# Editing an antibody Fv against a molybdopterin synthase subunit

The target is the molybdopterin synthase sulfur carrier subunit from Alphaproteobacteria.

Target sequence: MKIFYFSWVREKVGISNEDFSLPQHVTNIEQLAKFLQSKGGGYSDAFADLSVIKAAVNREHVKLDCAISENDEVAFFPPVTGG

Starting Fv, with heavy chain (HC) and light chain (LC) each numbered sequentially: VH: EVQLVESGPSLVKPSQTLSLTCSVTGDSVTSGQWNWIRKFPGNKLEFMGYIDQSGYPAYKPSLKSRISITRDTSKNQYFLQLNSVTAEDTATYYCARAVEIISELVSFLDYWGQGTSVTVSS VL: DIQMTQTTSSLSASLGDGITISCRASQDVRKNVNWYQQKPDGTVKLLIYYTSNLQSGVPSRFSGSGSGTDYSLTISNLEQEDIATYFCQQVDYVPDTFGGGTKLEIK

Folding the sequences together gives this model.
């Protein structure tokens, strides 16, 4: 799986994207975000409040309960006004 | 057409605060990510930080302790404050708009101001 | 921080020639490289994003390529308006960093 970070999420994590091996118990976006938060450091800071985190799967905006799989591209970014 | 214009003092004394304004036309400061970039003598460009669409700032880690970026939505302006300046802060300062395209997974600076020259000297 | 190196600081060429400007990253930046043009009057324009994507309104004589640590901007059929300094930028690792620039002069 490949994970992308934008805006202040990217600034806190420290990289624009990474390759990620999806654990079997991580099956949706919310679980992935919580797993990333548990890594500590910039990830803990970036994912501290999931109410201000938006996601996309395969370049389409999704809700946090969206299912994910090992071959997906996932993006995390803050809420934005306008396009 | 989006236009950005930097303004502020051309000379600042060491240990003082450098304060610059970027005036934006053709877009709203609430609709973009608004950057400060500087160019040192010798053409070295440095990303300093930005303010996002919701007014949340992000800073280069090495500047975090002395930088502040804010905005005034009623004037459609955003600002740089750089505290405790030294001669090493002598540069041309640019404002610029960043674009992030999530559907293409890319980021870039599409509009820049002309720059304002700032000298830090006694 | 990622160092972006443009070893050629200045280039001279003739109208109608092709030139290539190189940019080297201190580590793999995974194609997250942009190119900017700064004209003598100070005007800055985006040319290329993500290694090879041409920005809208930029002439097709500009192109970009590269991967890993090595990236290039190519300008074919040089015109007088191409007199400028060219900068690369990486956006893969925080903080974003720029190359030192390559000044193009036309004889």
């Amino acid at each position: 799986m490949k994970i992308f970070y934008f805006s202040w999420v990217r600034e806190k994590v420290g990289i624009s994207n990474e390759d990620f091996s999806l654990p079997q118990h991580v099956t949706n976006i919310e679980q992935l975000a919580k797993f990333l938060q548990s890594k500590g450091g910039g990830y803990s800071d970036a994912f501290a409040d999931l109410s201000v985190i938006k996601a996309a799967v395969n370049r389409e905006h999704v809700k946090l309960d969206c299912a994910i799989s090992e071959n997906d591209e996932v993006a995390f970014f803050p809420p934005v006004t306008g396009g | 057409e989006v236009q950005l214009v930097e303004s502020g003092p051309s000379l600042v004394k060491p240990s003082q605060t450098l304060s610059l304004t970027c005036s934006v036309t053709g877009d709203s400061v609430t609709s973009g990510q608004w950057n400060w970039i500087r160019k040192f003598p010798g053409n070295k460009l440095e990303f300093m930080g930005y303010i996002d669409q919701s007014g949340y700032p992000a800073y280069k880690p090495s500047l975090k302790s002395r930088i502040s970026i804010t905005r005034d939505t009623s004037k459609n302006q955003y600002f740089l404050q750089l505290n405790s300046v030294t001669a090493e802060d002598t540069a041309t300062y640019y404002c610029a708009r960043a674009v992030e395209i999530i559907s293409e997974l890319v980021s870039f600076l599409d509009y820049w101001g002309q720059g304002t020259s700032v000298t830090v000297s006694s | 921080d990622i160092q972006m190196t443009q070893t050629t600081s200045s280039l001279s060429a003739s109208l109608g020639d092709g030139i290539t400007i190189s940019c080297r990253a201190s580590q793999d930046v995974r194609k997250n490289v942009n190119w900017y043009q700064q004209k003598p009057d100070g005007t800055v324009k985006l040319l290329i994003y993500y290694t090879s994507n041409l920005q809208s309104g930029v002439p097709s004589r500009f192109s970009g390529s590269g991967s890993g640590t090595d990236y290039s901007l190519t300008i074919s059929n040089l015109e007088q308006e191409d007199i400028a300094t060219y900068f690369c930028q990486q956006v893969d690792y925080v903080p974003d960093t720029f190359g030192g620039g390559t000044k193009l002069e036309i004889k």

All structures and effects on binding here are computed rather than measured, and reflect how a structure prediction model judges each interface.

Design 1. The edit V to W at HC position 106 is computed to be unfavorable. Both side chains only graze target F6, so the large indole adds no useful packing. Nearby, HC E104 gains a salt bridge to target R59, but HC L105 stops packing against R59, HC E100 stops packing against target S7, and LC R30 loses a hydrogen bond to target N17. The bulk may disturb its neighbors. The starting Fv remains the baseline.

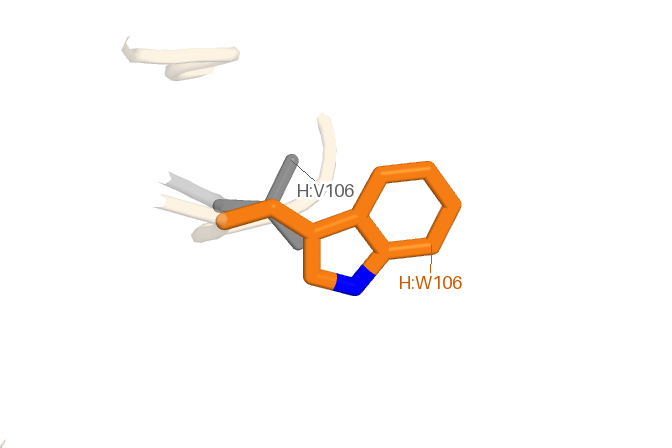
V to W at HC position 106, with the old side chain gray and the new one orange; target residues, blue in close-ups, are too distant to appear. Dashes in these pictures mark polar contacts in a single prediction; the discussion ignores those that don't recur across predictions.

Design 2. Three HC edits come together: Y to F at position 56, E to Q at position 100 and L to W at position 105. This design is predicted to bind worse and is dropped. HC F56 still lies against target W8 but lacks the hydroxyl that bonds to target K12. HC Q100 keeps target F6 and the bond to the target S7 backbone, losing its other S7 contacts. HC W105 retains target F4 but gives up F6 and R59. Any of these losses could contribute.

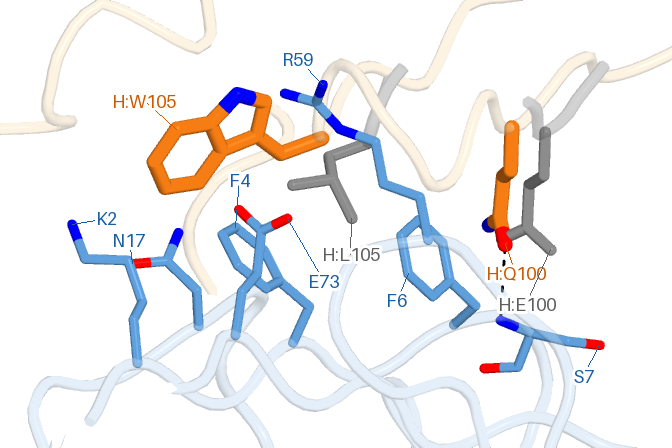
HC edits L to W at position 105 and E to Q at position 100, with target F4, F6, S7 and R59.

Design 3. With V to I at LC position 91, the modelled interaction gets stronger. This CDR-L3 residue hydrogen-bonds to target R10 through its backbone both before and after the edit, so the contacts do not explain the benefit of a slightly larger side chain. LC I91 enters the baseline.

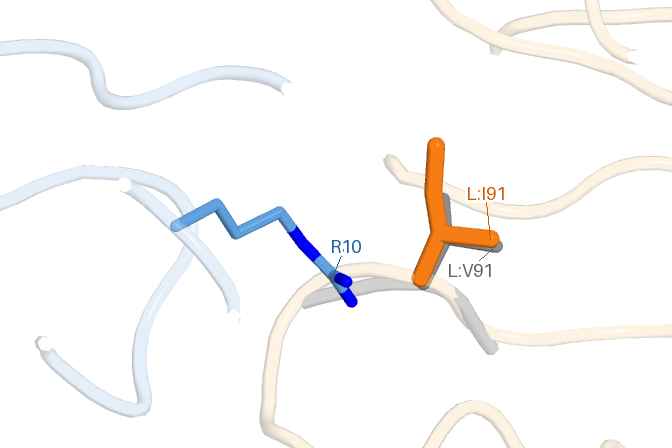
V to I at LC position 91, beside target R10.

Design 4. Changing I to N at HC position 102 makes the Fv far less likely to bind, by the model. In the baseline, this CDR-H3 isoleucine rests against target F6, F77 and T81. The variant cannot be placed reliably, so its contacts are unknown. A polar amide is probably a poor substitute for hydrocarbon against aromatic rings, and isoleucine stays.

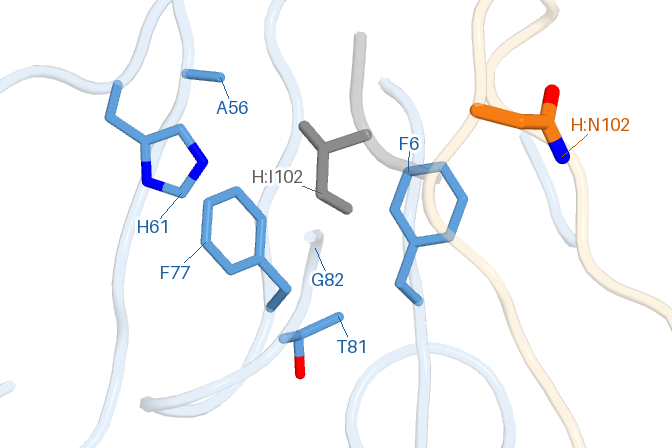
I to N at HC position 102, laid onto the baseline's pose, with target F6, F77 and T81.

Design 5. The edit I to F at HC position 102 comes out behind in the prediction. Phenylalanine still meets target F6 and F77 but no longer packs against T81. Hydrophobicity alone seems insufficient: a flat ring may fit this surface less well than a branched aliphatic chain. The baseline is unchanged.

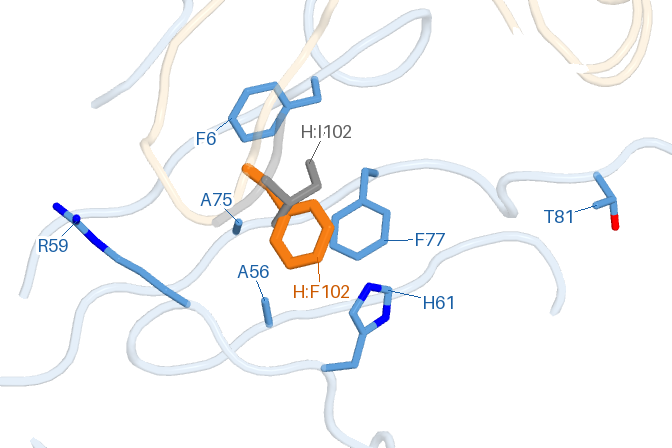
I to F at HC position 102, with target F6, H61, F77 and T81.

Design 6. The HC takes Y to H at position 50, D to K at position 52 and L to Y at position 105. The combination is computed to be strongly unfavorable and is discarded. In the baseline, HC Y50 bonds to the target backbone at S7 and W8 and packs against S7 and E11. HC D52 skims target W8 and P78, while HC L105 covers target F4, F6 and R59. The model finds no dependable arrangement for the variant, and no single edit can be blamed.

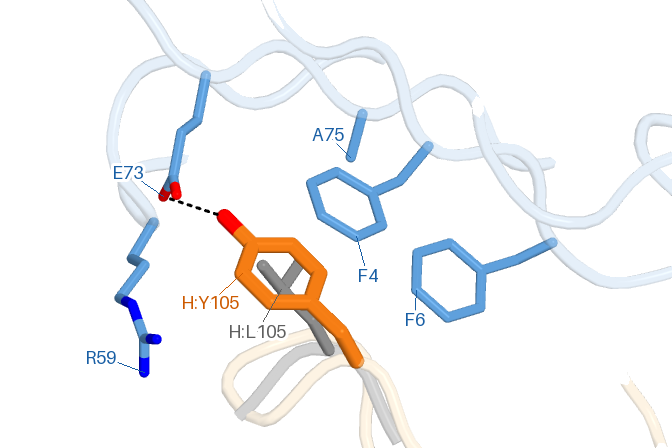
L to Y at HC position 105, with target F4, F6 and R59.

Design 7. After the edit V to I at LC position 94, the Fv is predicted to bind worse. Either residue packs against target R10, E11 and G14 and pairs its backbone with that of G14. The contacts leave the result unexplained, although room for an extra carbon may be limited. Valine is retained.

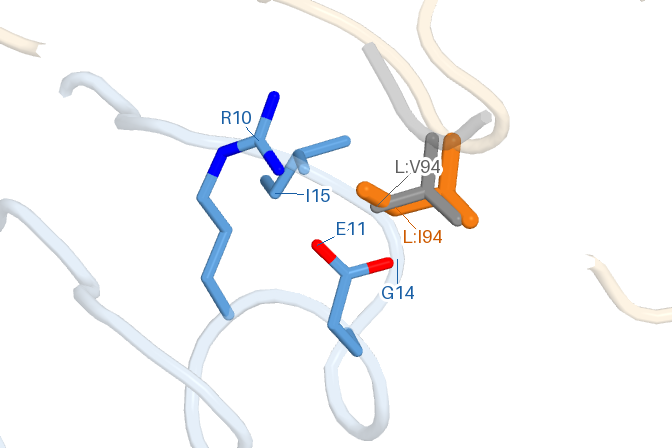
V to I at LC position 94, with target R10, E11, G14 and I15.

Design 8. The edit Q to L at HC position 53 leaves predicted binding about the same. The CDR-H2 glutamine packs against target V80 and bonds to its backbone, whereas leucine uses its own backbone to bond to target T81. One attachment to the target's C-terminal tail appears to offset the other. The baseline keeps glutamine.

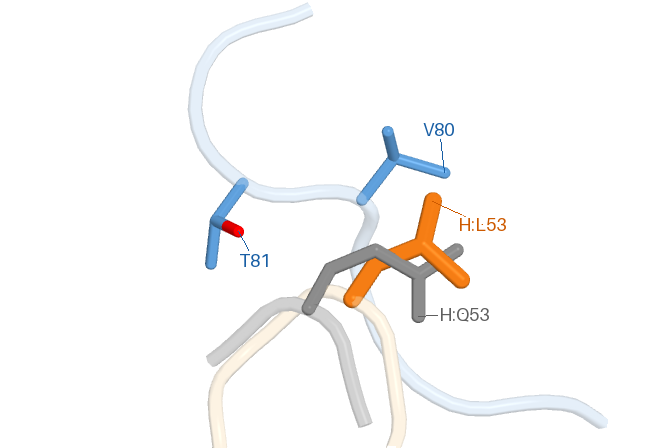
Q to L at HC position 53, beside target V80 and T81.

Design 9. With V to H at LC position 94, the modelled interaction gets much weaker. Histidine preserves the backbone pairing with target G14 and adds a hydrogen bond to target E11, but loses the packing against target R10. Together with design 7, this suggests that valine's compact fit matters more than a new polar contact. The edit is dropped.

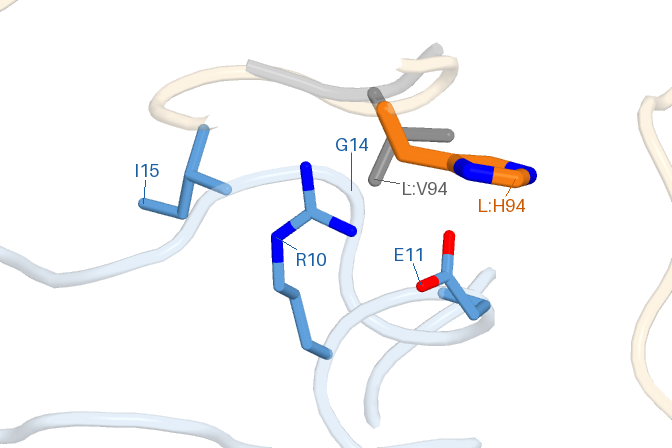
V to H at LC position 94, with target R10, E11, G14 and I15.

Design 10. Changing Y to R at LC position 93 is computed to be roughly neutral. Both residues lie against target I15, with arginine's long stem presumably standing in for the ring. Elsewhere, the HC Q53 backbone gains a hydrogen bond to target T81. The edit is not carried forward.

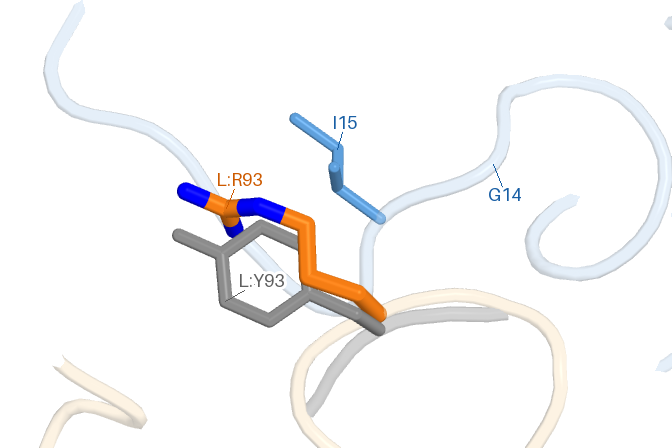
Y to R at LC position 93, beside target G14 and I15.

Design 11. The edits are L to Q at HC position 105, V to T at LC position 94 and D to E at LC position 96. Together they come out behind in the prediction. HC Q105 keeps leucine's packing partners and adds hydrogen bonds to target R59 and E73, while LC T94 adds a bond to the target G14 backbone. LC E96 preserves the salt bridge to target R10 but brings its negative charge near target E11, and HC E100 loses a bond to target S7. Repulsion and the cost of burying polar groups may outweigh the new bonds. The baseline stands.

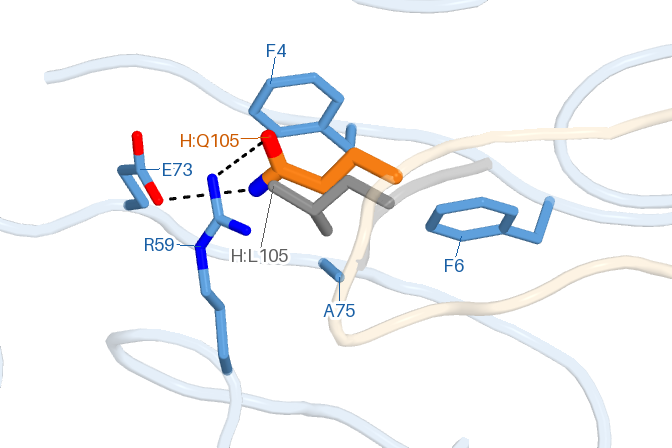
L to Q at HC position 105, with target F4, F6, R59 and E73.

Design 12. This design combines S to R at HC position 31, Q to D at HC position 53 and D to H at LC position 92. It is more likely to bind, by the model. HC position 31 has no steady target contact either way, and HC D53 largely releases target V80. LC H92 trades several of aspartate's hydrogen bonds for packing against target I15 and N17, while keeping the backbone pairing with target S16. In CDR-L1, LC R30 gives up some contact with N17 to pack against target E18 and form a salt bridge with target D19, and LC N32 switches its bond from S16 to N17. This rearrangement along the target strand may explain the gain, though no edit is isolated. All three join the baseline.

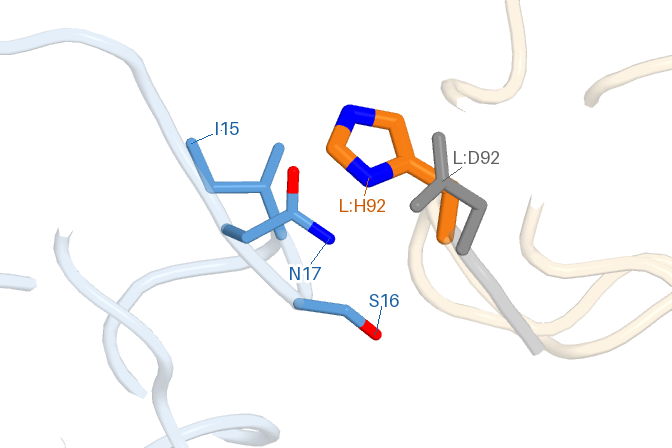
D to H at LC position 92, with target I15, S16 and N17.

Design 13. With I to T at HC position 102, the Fv is predicted to bind far worse. Threonine still touches target F6 and F77 and adds a hydrogen bond to target H61. Elsewhere, HC S54 gains packing against target T81, while HC Y56 loses it against target W8. As with asparagine, a polar group seems ill suited to this aromatic patch, even with a bonding partner. Isoleucine stays.

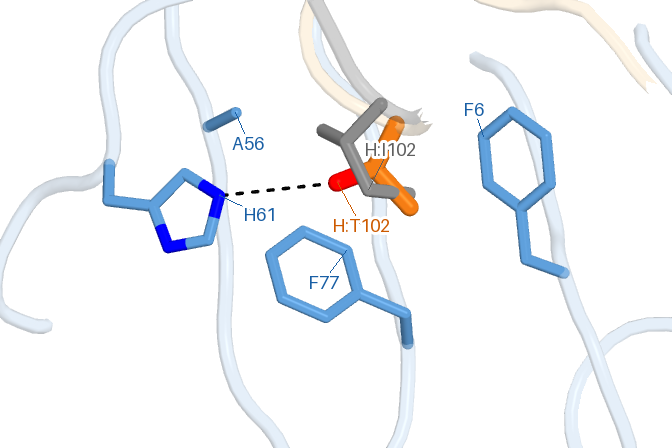
I to T at HC position 102, with target F6, H61 and F77.

Design 14. The edits D to S at HC position 52, Y to F at HC position 56 and D to H at LC position 96 are jointly computed to be very unfavorable. Both HC positions lose touch with target W8. LC H96 only brushes target R10, where aspartate forms a salt bridge, and the LC I91 backbone also loses its bond to R10. HC E100 now pairs with R10 but sheds contacts with target S7. Disruption around R10 is a plausible cause, though it cannot be separated from the loss at W8. None of the edits is kept.

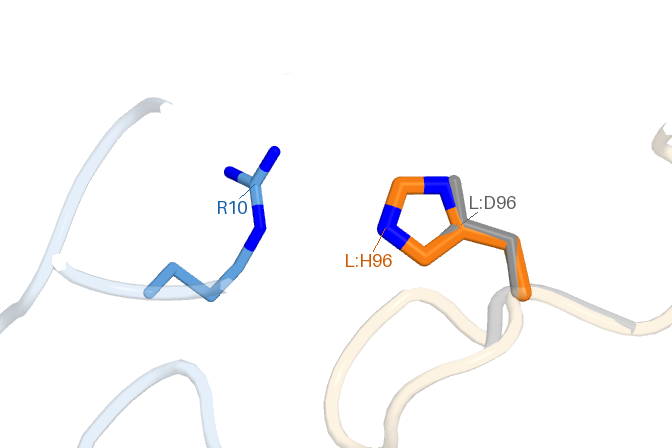
D to H at LC position 96, beside target R10.

Design 15. The edit P to L at HC position 57 comes out ahead in the prediction. Neither residue makes steady contact with the target, but neighboring HC Y56 gains packing against target E11 and K12. Removing proline's backbone constraint may let CDR-H2 settle against the target helix. HC L57 is carried forward.

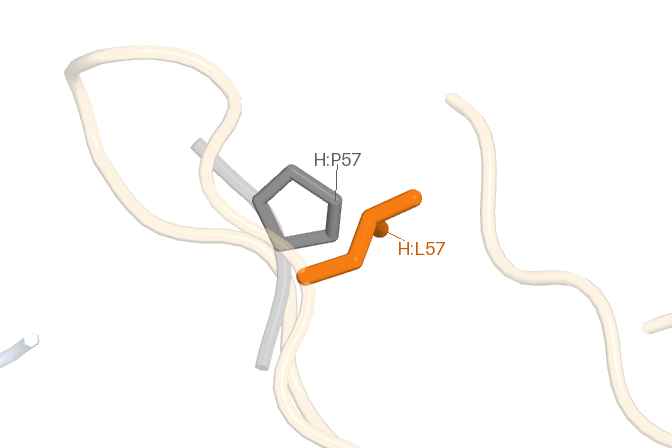
P to L at HC position 57, with no target residue near enough to be drawn.

Design 16. With R to M at HC position 31, the modelled interaction is essentially unchanged. The CDR-H1 arginine grazes target G83, while methionine packs against target G82. Contact with these terminal glycines, which are probably mobile, appears to be worth little. The baseline keeps arginine.

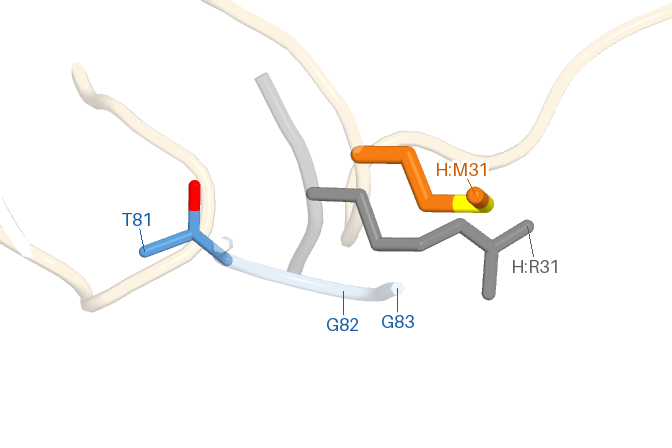
R to M at HC position 31, with target T81, G82 and G83.

Design 17. The HC receives T to A at position 30, A to Y at position 58 and I to L at position 102. The result is less likely to bind, by the model. HC A30 loses threonine's faint contact with target T81 and G82. HC Y58 still meets target E11, and HC L102 still meets target F6 and F77. The HC S103 backbone gains a bond to target R59, but HC Y56 stops packing against target K12. These changes identify no single cause, and the edits are set aside.

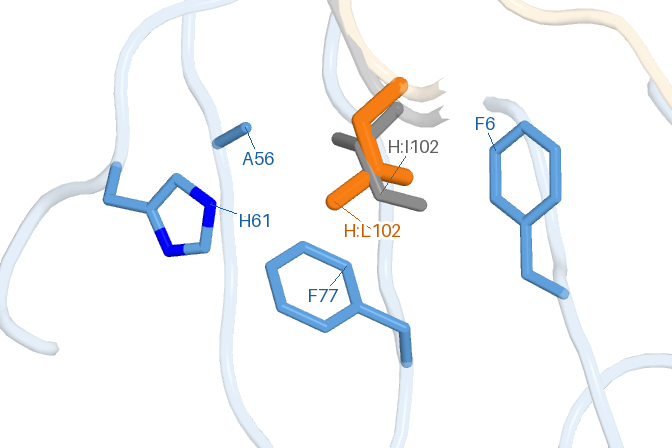
I to L at HC position 102, with target F6, A56, H61 and F77.

The best design overall is design 15, which carries HC R31, D53 and L57 with LC I91 and H92. It is predicted to bind far better than the starting Fv, and its interface is modelled with confidence.

Final sequence: VH: EVQLVESGPSLVKPSQTLSLTCSVTGDSVTRGQWNWIRKFPGNKLEFMGYIDDSGYLAYKPSLKSRISITRDTSKNQYFLQLNSVTAEDTATYYCARAVEIISELVSFLDYWGQGTSVTVSS VL: DIQMTQTTSSLSASLGDGITISCRASQDVRKNVNWYQQKPDGTVKLLIYYTSNLQSGVPSRFSGSGSGTDYSLTISNLEQEDIATYFCQQIHYVPDTFGGGTKLEIK

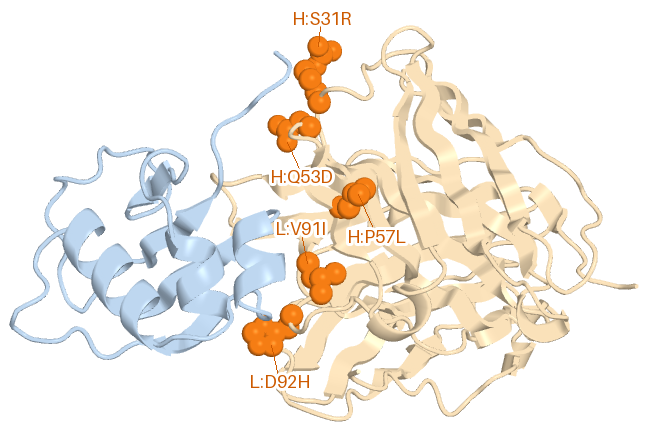
The final complex, with the target pale blue, the binder pale orange and the side chains that differ from the start as orange spheres.

For this target, the predictions favor branched aliphatic side chains on the aromatic patch: HC I102 against target F6 and F77, and HC L105 against target F4 and F6. The evidence is firmest at HC position 102, since position 105 changes only alongside other edits. Around the target helix, they favor compact LC V94, LC D96 paired with target R10, HC E100 bonded to target S7, and HC Y50 and Y56 against target E11. Along target I15 to D19, the preferred design combines backbone pairing and packing from LC H92 with a salt bridge from LC R30. Isoleucine at LC position 91 and leucine at HC position 57 also help in the model, apparently indirectly, while HC positions 31 and 53 and LC position 93 tolerate the edits tried.

The predictions disfavor polar or aromatic replacements at HC position 102, larger residues at LC position 94 and tryptophan at HC position 106. Combinations that replace HC L105 or LC D96 also fall behind. At the closely packed positions, the model tends to favor preserving shape and nonpolar contact over adding a hydrogen bond.